# Fitting a nanobody to RidA, side chain by side chain

How does a protein grip a surface made largely of small side chains, hydrophobic patches and backbone? That is the problem at this site on the enamine deaminase RidA from Rhodospirillales, where a helix, a strand and nearby loops mix nonpolar surface with scattered charges.

The target: MTIHNPDSIAAPVGAYVHGLETAPGARILHVSGQIGMAKDGTIPAGTKAQSELVWQNIAEILASAGMEISDIVKMTAYLLGPEDLADYGAARTAALAGHKPTSTLIFVAGLVKPELRVEVEVVAAKA

The starting nanobody: QVQLVESGGGLVQAGGSLRLSCAASGRSLSLYVVGWFRQAPGKERDIVAAIIVGFGTTYYADSVKGRFTISRDNAKNTVYLQMNSLKPEDTAVYYCNAGDAEGLGSAGDSSWGQGTQVTVSS

This is the structural model for those sequences.
């Protein structure tokens, strides 16, 4: 993957890059938005536990395609508000383990279920 | 690269007030969400309040609602935490942090201050 952070715009302010270019012919995996739901369908209370499950689910989906966290090129996170940022941020940092994908974070009016506090979708690519 | 300096901590009697400051340099805080956190001895760092600086939207933990107010001063590039009706349970080191697309408290360009001690005596 090739990083594009042009000097003509403000540098990234966090653990992300402005652009990631994939190699020609790379396999592309589109991952549906993951919520903090366990295999048995339970949703734990709170952003910390939900964020940890989100990343566990993403990792399992990547592994099923022979991919890993370092293959993520794009992630989009949906949170309810500023109260979620600390727990979401800690879980993101632990899961990405130094990998810097392209990233979007948006505060939304709600997620599909009232107990949900976080949802993350990703796109991965592997040559 | 935003750099944060906390100030305003100290010793205060229960029922008293303190005002904490989180002064920033390097970048405008209007690009960030700023959060105040606290860490009591032997406990994890907990979020207390946050402000989306560009919009002024605020959040408060249940334990401080009605007693604490987070605010901003754009001209001074500073976020404040006004703490009223202080209780011994509010005793902790208070930290500010600024974040964006990665969230608060992440390892990347996450900007923690040095912390300021607040001690509330009974």
């Amino acid at each position: 993957m090739t990083i594009h952070n042009p000097d003509s715009i403000a540098a990234p302010v966090g653990a992300y890059v402005h652009g990631l270019e994939t190699a020609p012919g790379a396999r592309i995996l589109h991952v549906s938005g993951q919520i903090g739901m366990a295999k048995d369908g339970t949703i734990p209370a709170g952003t910390k536990a939900q964020s940890e499950l989100v990343w566990q689910n993403i990792a399992e989906i990547l592994a099923s395609a022979g991919m890993e966290i370092s293959d993520i090129v794009k992630m989009t996170a949906y949170l309810l508000g500023p109260e979620d940022l600390a727990d979401y941020g800690a879980a993101r940092t632990a899961a990405l383990a130094g990998h810097k994908p392209t990233s979007t974070l948006i505060f939304v009016a709600g997620l599909v279920k009232p107990e949900l506090r976080v949802e993350v979708e990703v796109v991965a690519a592997k040559a | 690269q935003v750099q944060l300096v906390e100030s305003g901590g100290g010793l205060v009697q229960a029922g008293g007030s303190l005002r904490l400051s989180c002064a920033a340099s390097g970048r405008s805080l209007s690009l960030y969400v700023v959060g105040w956190f606290r860490q009591a001895p032997g406990k994890e760092r907990d979020i207390v309040a946050a402000i989306i600086v560009g919009f002024g939207t605020t959040y408060y933990a249940d334990s401080v609602k009605g007693r604490f107010t987070i605010s901003r001063d754009n001209a001074k590039n500073t976020v404040y935490l006004q703490m009223n009706s202080l209780k011994p349970e509010d005793t902790a080191v208070y930290y500010c942090n600024a974040g964006d697309a990665e969230g608060l408290g992440s390892a990347g360009d996450s900007s923690w201050g040095q912390g300021t001690q607040v001690t509330v005596s009974s």

Residues are numbered sequentially along each chain, not by an antibody scheme. Every structure and outcome here is computed from a predicted interface, not measured. Each candidate is built on the best design so far, the incumbent, and compared with it.

## 1. R27T and E102P

The binder's R27, in CDR1, hydrogen-bonds to the target's A11 backbone. Its E102, in CDR3, contacts the target's G14 and R92 and bonds to the A15 backbone. Is the R27T/E102P candidate predicted to bind more tightly?

No, less tightly, and its placement is uncertain. Threonine has less reach, and proline stiffens the loop and cannot donate a hydrogen bond, so either could be responsible.

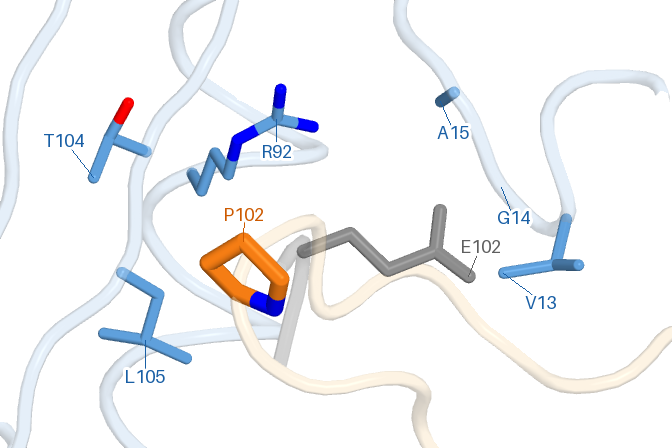
E102P overlaid on the earlier pose near the target's G14, A15 and R92, with the old side chain gray, the new one orange and target residues blue. In every panel, a dashed line is a polar contact in that particular model; the text goes by what most predictions agree on, which may be fewer bonds.

## 2. Y32F and G103Y

The binder's Y32 rests on the target's V13, while its G103 grazes L85, Y88, G89 and L105. Does Y32F with G103Y lose predicted affinity?

Yes, and no reliable pose emerges. Tyrosine may not fit where glycine did, though the hydroxyl lost at position 32 could also matter.

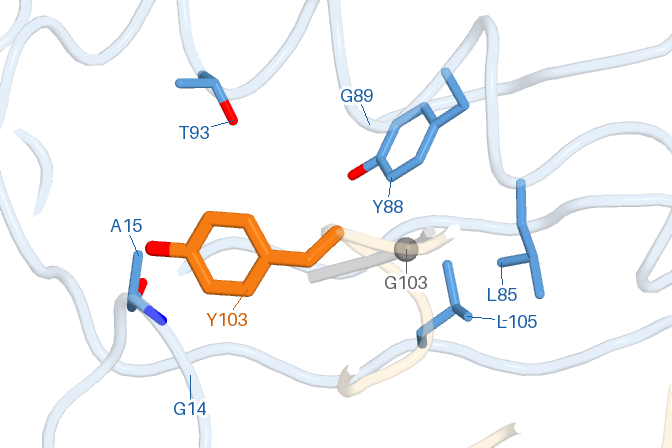
G103Y beside the target's L85, Y88, G89 and L105.

## 3. Y59N

In CDR2, Y59 lies against the target's E83. Is Y59N a predicted improvement?

No, a regression, with the docking left in doubt. Asparagine probably cannot replace the ring's broad contact with the helix.

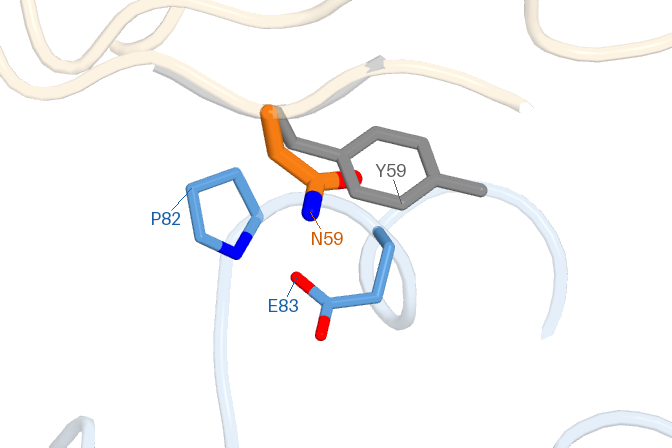
Y59N overlaid on the earlier pose, by the target's P82 and E83.

## 4. A101L

CDR3's A101 touches the target's Y16. Should A101L bind more tightly?

No, the prediction is weaker binding, without a dependable pose. Leucine's branched shape may suit this space poorly.

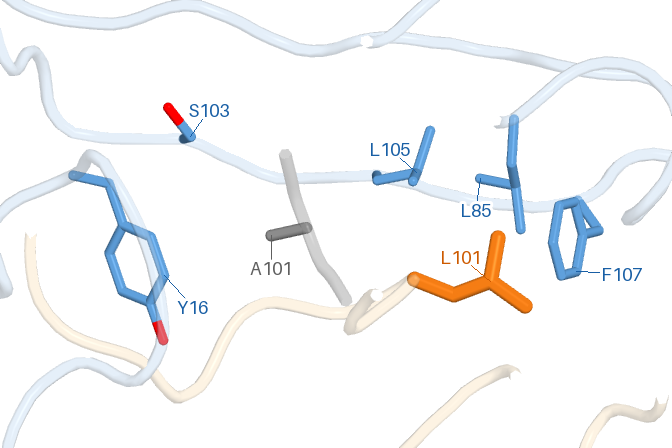
A101L overlaid on the earlier pose, among the target's Y16, S103 and L105.

## 5. L104M

The binder's L104 packs against the target's L85, and their backbones share a hydrogen bond. Does L104M lose affinity?

No, predicted affinity is roughly preserved. Methionine keeps both interactions and adds the target's A86, while small contacts shift elsewhere. Either hydrophobic residue seems to serve, and the incumbent keeps leucine.

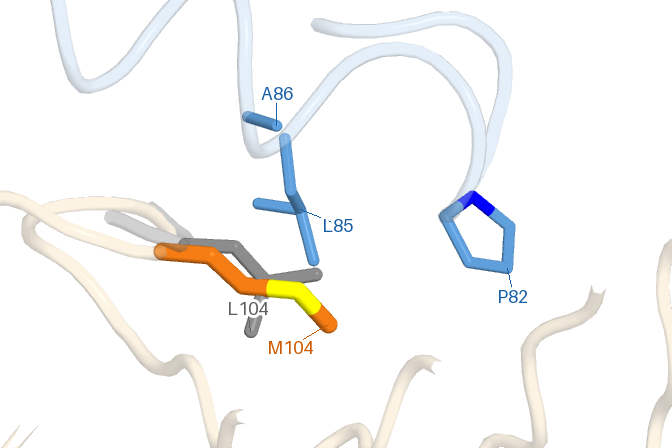
L104M near the target's P82, L85 and A86.

## 6. A101K

The binder's A101 offers the target's Y16 only a methyl group. Does A101K improve modelled binding?

Yes, by a large margin. Lysine keeps Y16 and reaches the target's S103, packing against it and hydrogen-bonding to its backbone. Elsewhere, the binder's S106 gains a bond to the target's T93, and its E102 loses the one to A15. A slender chain with a polar tip apparently fits where leucine does not. This candidate becomes the incumbent.

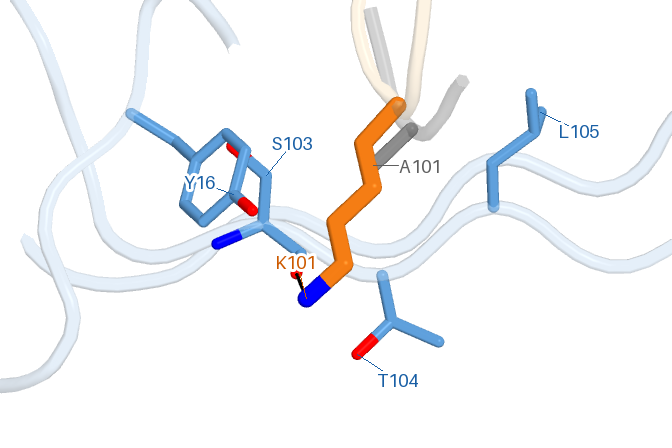
A101K with the target's Y16, S103, T104 and L105.

## 7. I52P and K101H

CDR2's I52 contacts the target's P82 and F107, and the binder's K101 spans Y16 and S103. Is I52P with K101H expected to bind more tightly?

No, far less tightly, and the model cannot settle on a placement. Histidine lacks lysine's reach and proline may distort CDR2, but their effects cannot be separated.

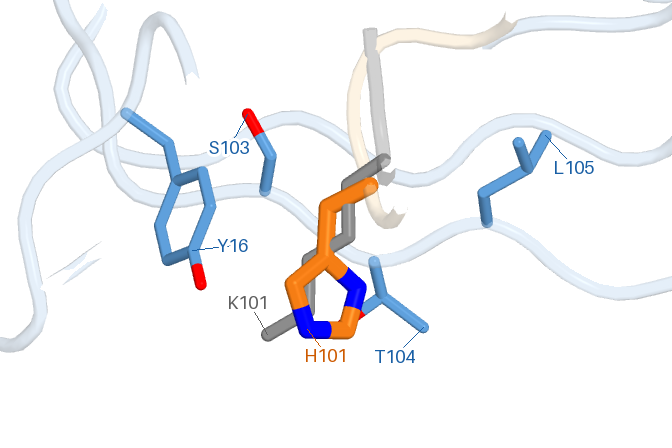
K101H beside the target's Y16, S103, T104 and L105.

## 8. K101L and E102H

The binder's K101 bonds to the target's S103 backbone, and its neighbor E102 lies against the target's G14 and R92. Does K101L with E102H lose predicted affinity?

Yes, heavily, with no trustworthy pose. Leucine gives up that bond, while histidine removes a negative charge near the target's arginine. Both may contribute.

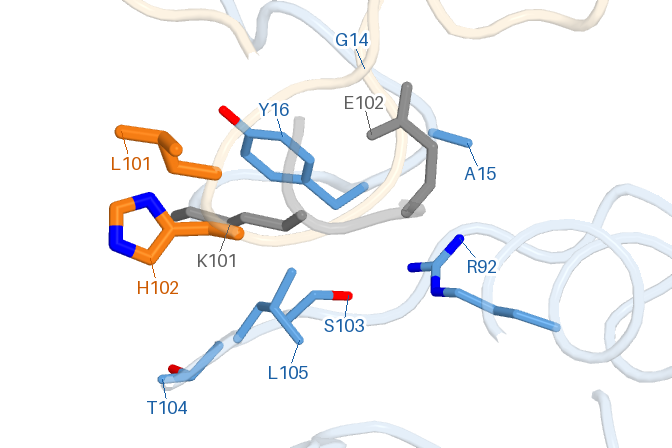
K101L and E102H overlaid on the earlier pose, near the target's Y16, R92 and S103.

## 9. K101L and G103S

Here K101L, at the contact with the target's Y16 and S103, is paired with G103S, where glycine skims the target's L85, Y88 and G89. Is this a predicted improvement?

No, a large regression, again with an uncertain pose. Leucine is a suspect, having fared poorly alone, but serine could also crowd the helix or restrict the loop.

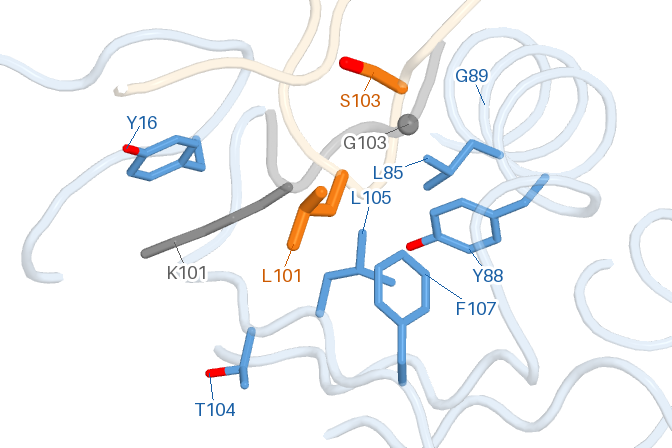
K101L and G103S overlaid on the earlier pose, by the target's Y16, L85, Y88 and G89.

## 10. T57K

CDR2's T57 only brushes the target's P82. Does T57K bind more tightly in the model?

Yes, more tightly. Lysine now packs against P82, probably because its long hydrocarbon stem can cover the ring. Its charge may also suit the nearby E83 of the target, although no salt bridge appears. T57K joins A101K in the incumbent.

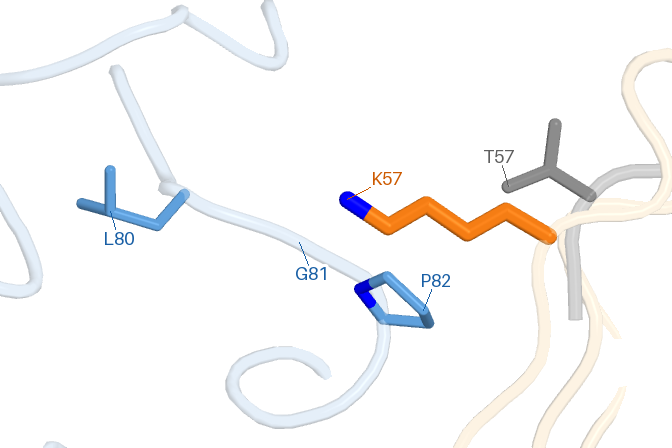
T57K next to the target's L80, G81 and P82.

## 11. R27K and K57R

The binder's R27 bonds to the target's A11 backbone, and its K57 covers P82. Does swapping both, as R27K and K57R, lose affinity?

Yes, predicted affinity falls. The binder's K27 only grazes the target's A11 and V13. Its R57 keeps P82 and adds a bond to the L80 backbone and a salt bridge with E83. The contacts do not clearly explain the loss, but they show that extra polar bonds guarantee nothing.

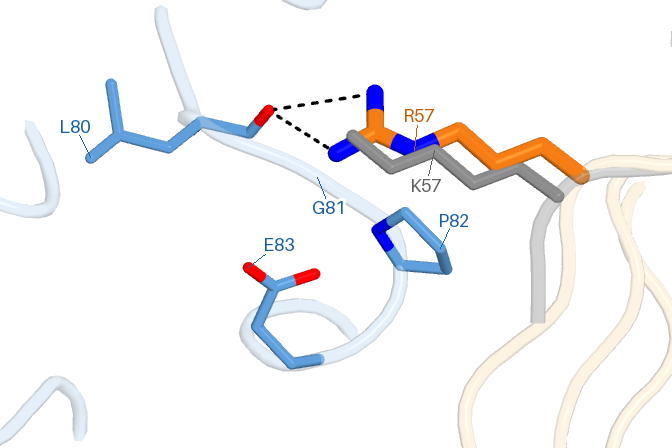
K57R with the target's L80, P82 and E83.

## 12. I52T

The binder's I52 bridges the target's P82 and F107. Is I52T an improvement in computed binding?

No, a regression. Threonine keeps F107 but loses P82, even as the binder's K57 gains a bond to the target's L80 backbone. A smaller, more polar side chain probably covers this hydrophobic patch less well.

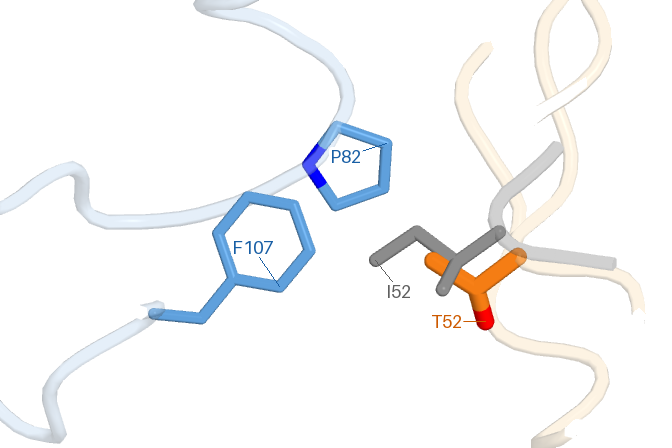
I52T by the target's P82 and F107.

## 13. E102R and D109M

In CDR3, E102 contacts the target's G14 and R92, and D109 forms a salt bridge with the target's K100. Should E102R with D109M bind more tightly?

No, it is predicted to bind less tightly. The new arginine touches the target's G14 and A15 but leaves R92, and methionine trades the salt bridge for V13. CDR1 also loses contacts with the target's A11 and V13. Removing two acids from beside positive target residues is a plausible cause, though neither change is isolated.

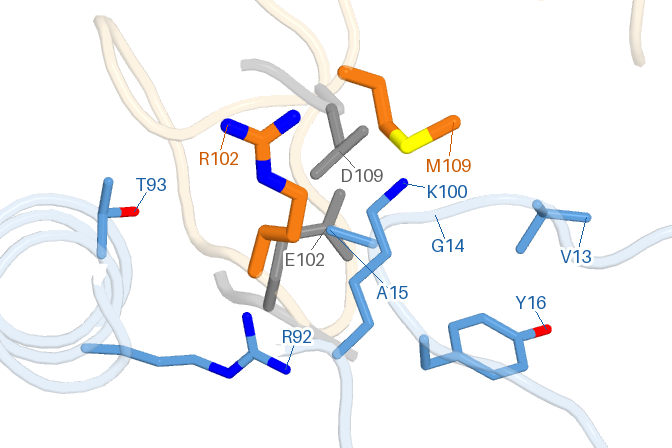
E102R and D109M amid the target's V13, G14, A15, R92 and K100.

## 14. D100T

The binder's D100 packs against the target's V13 and Y16 and hydrogen-bonds to the latter. Does D100T lose affinity?

No, modelled affinity is about the same. Threonine retains only V13, and the binder's R27 loses its bond to the target's A11, so neither hydrogen bond looks essential. The incumbent keeps aspartate.

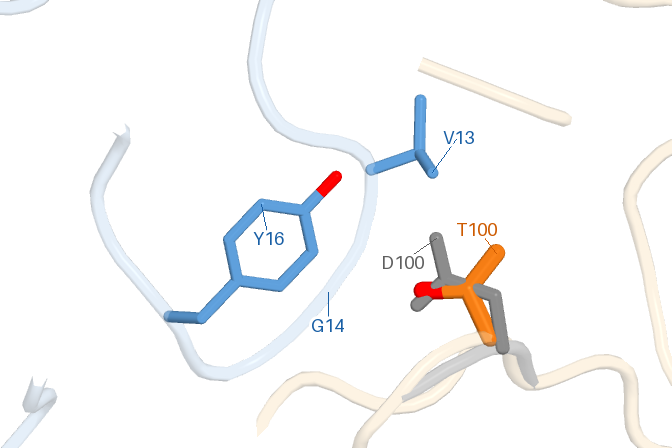
D100T near the target's V13, G14 and Y16.

## 15. Y32H

CDR1's Y32 leans on the target's V13. Is Y32H a predicted improvement?

No, it is neither better nor worse. Histidine makes only faint contact with V13, but the binder's R27 picks up the target's A10 and its V33 gains packing on F107, perhaps compensating. The incumbent stands.

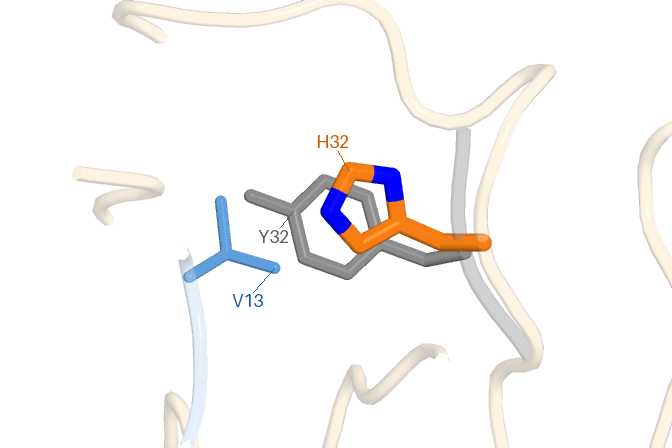
Y32H beside the target's V13.

## 16. R27E and Y32L

In CDR1, R27 bonds to the target's A11 backbone and Y32 contacts V13. Is R27E with Y32L predicted to bind more tightly?

Yes, more tightly. The A11 bond disappears, both new residues pack against the target's V13, and the binder's V33 gains packing on F107. Better enclosure of the valine may explain the gain, though neither substitution can take sole credit. Both are carried forward.

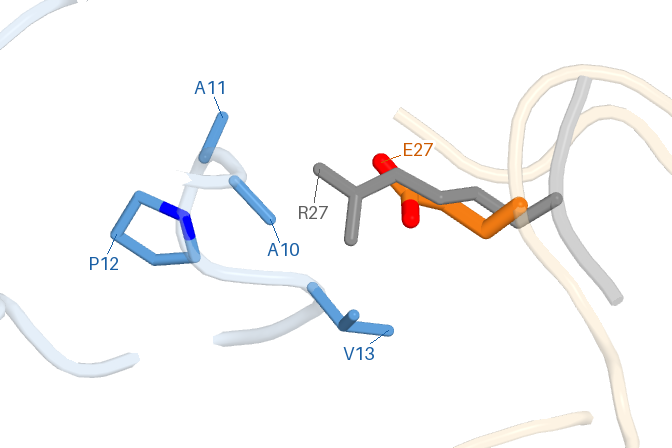
R27E alongside the target's A10, A11, P12 and V13.

## What this target wants

The best design overall carries R27E, Y32L, T57K and A101K. It has a confidently modelled interface and is predicted to bind far better than the start.

Its sequence: QVQLVESGGGLVQAGGSLRLSCAASGESLSLLVVGWFRQAPGKERDIVAAIIVGFGKTYYADSVKGRFTISRDNAKNTVYLQMNSLKPEDTAVYYCNAGDKEGLGSAGDSSWGQGTQVTVSS

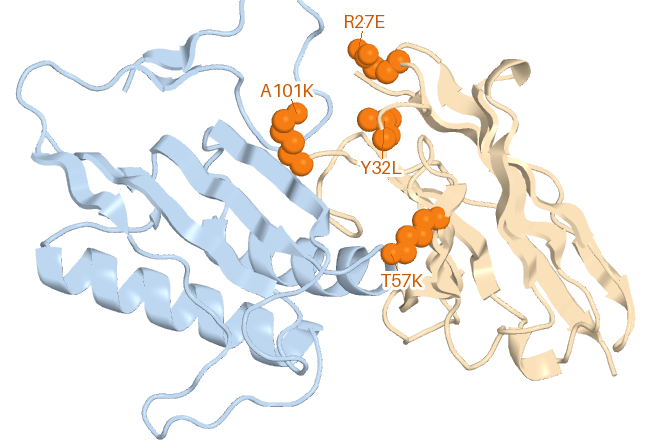
The final complex, with the target pale blue, the binder pale orange and the substituted side chains as orange spheres.

The predictions most strongly favor a long, unbranched lysine at binder position 101. In the final model it packs against the target's Y16, S103 and T104 without the earlier backbone bond, so reach and shape may matter most.

Around the target's P82, E83 and F107, they favor broad side-chain coverage from the binder's I52, K57 and Y59. The target's V13 is well served by the binder's E27 and L32 together. Binder position 104 accepts leucine or methionine against the target's L85, keeping its backbone bond, while position 100 tolerates aspartate or threonine. The binder's V33, F37, I47 and S106 add support along the target's helix.

The predictions argue against leucine at binder position 101, threonine at 52 and asparagine at 59. They also favor keeping the binder's E102, G103 and D109, though more tentatively, since those residues change only alongside other substitutions.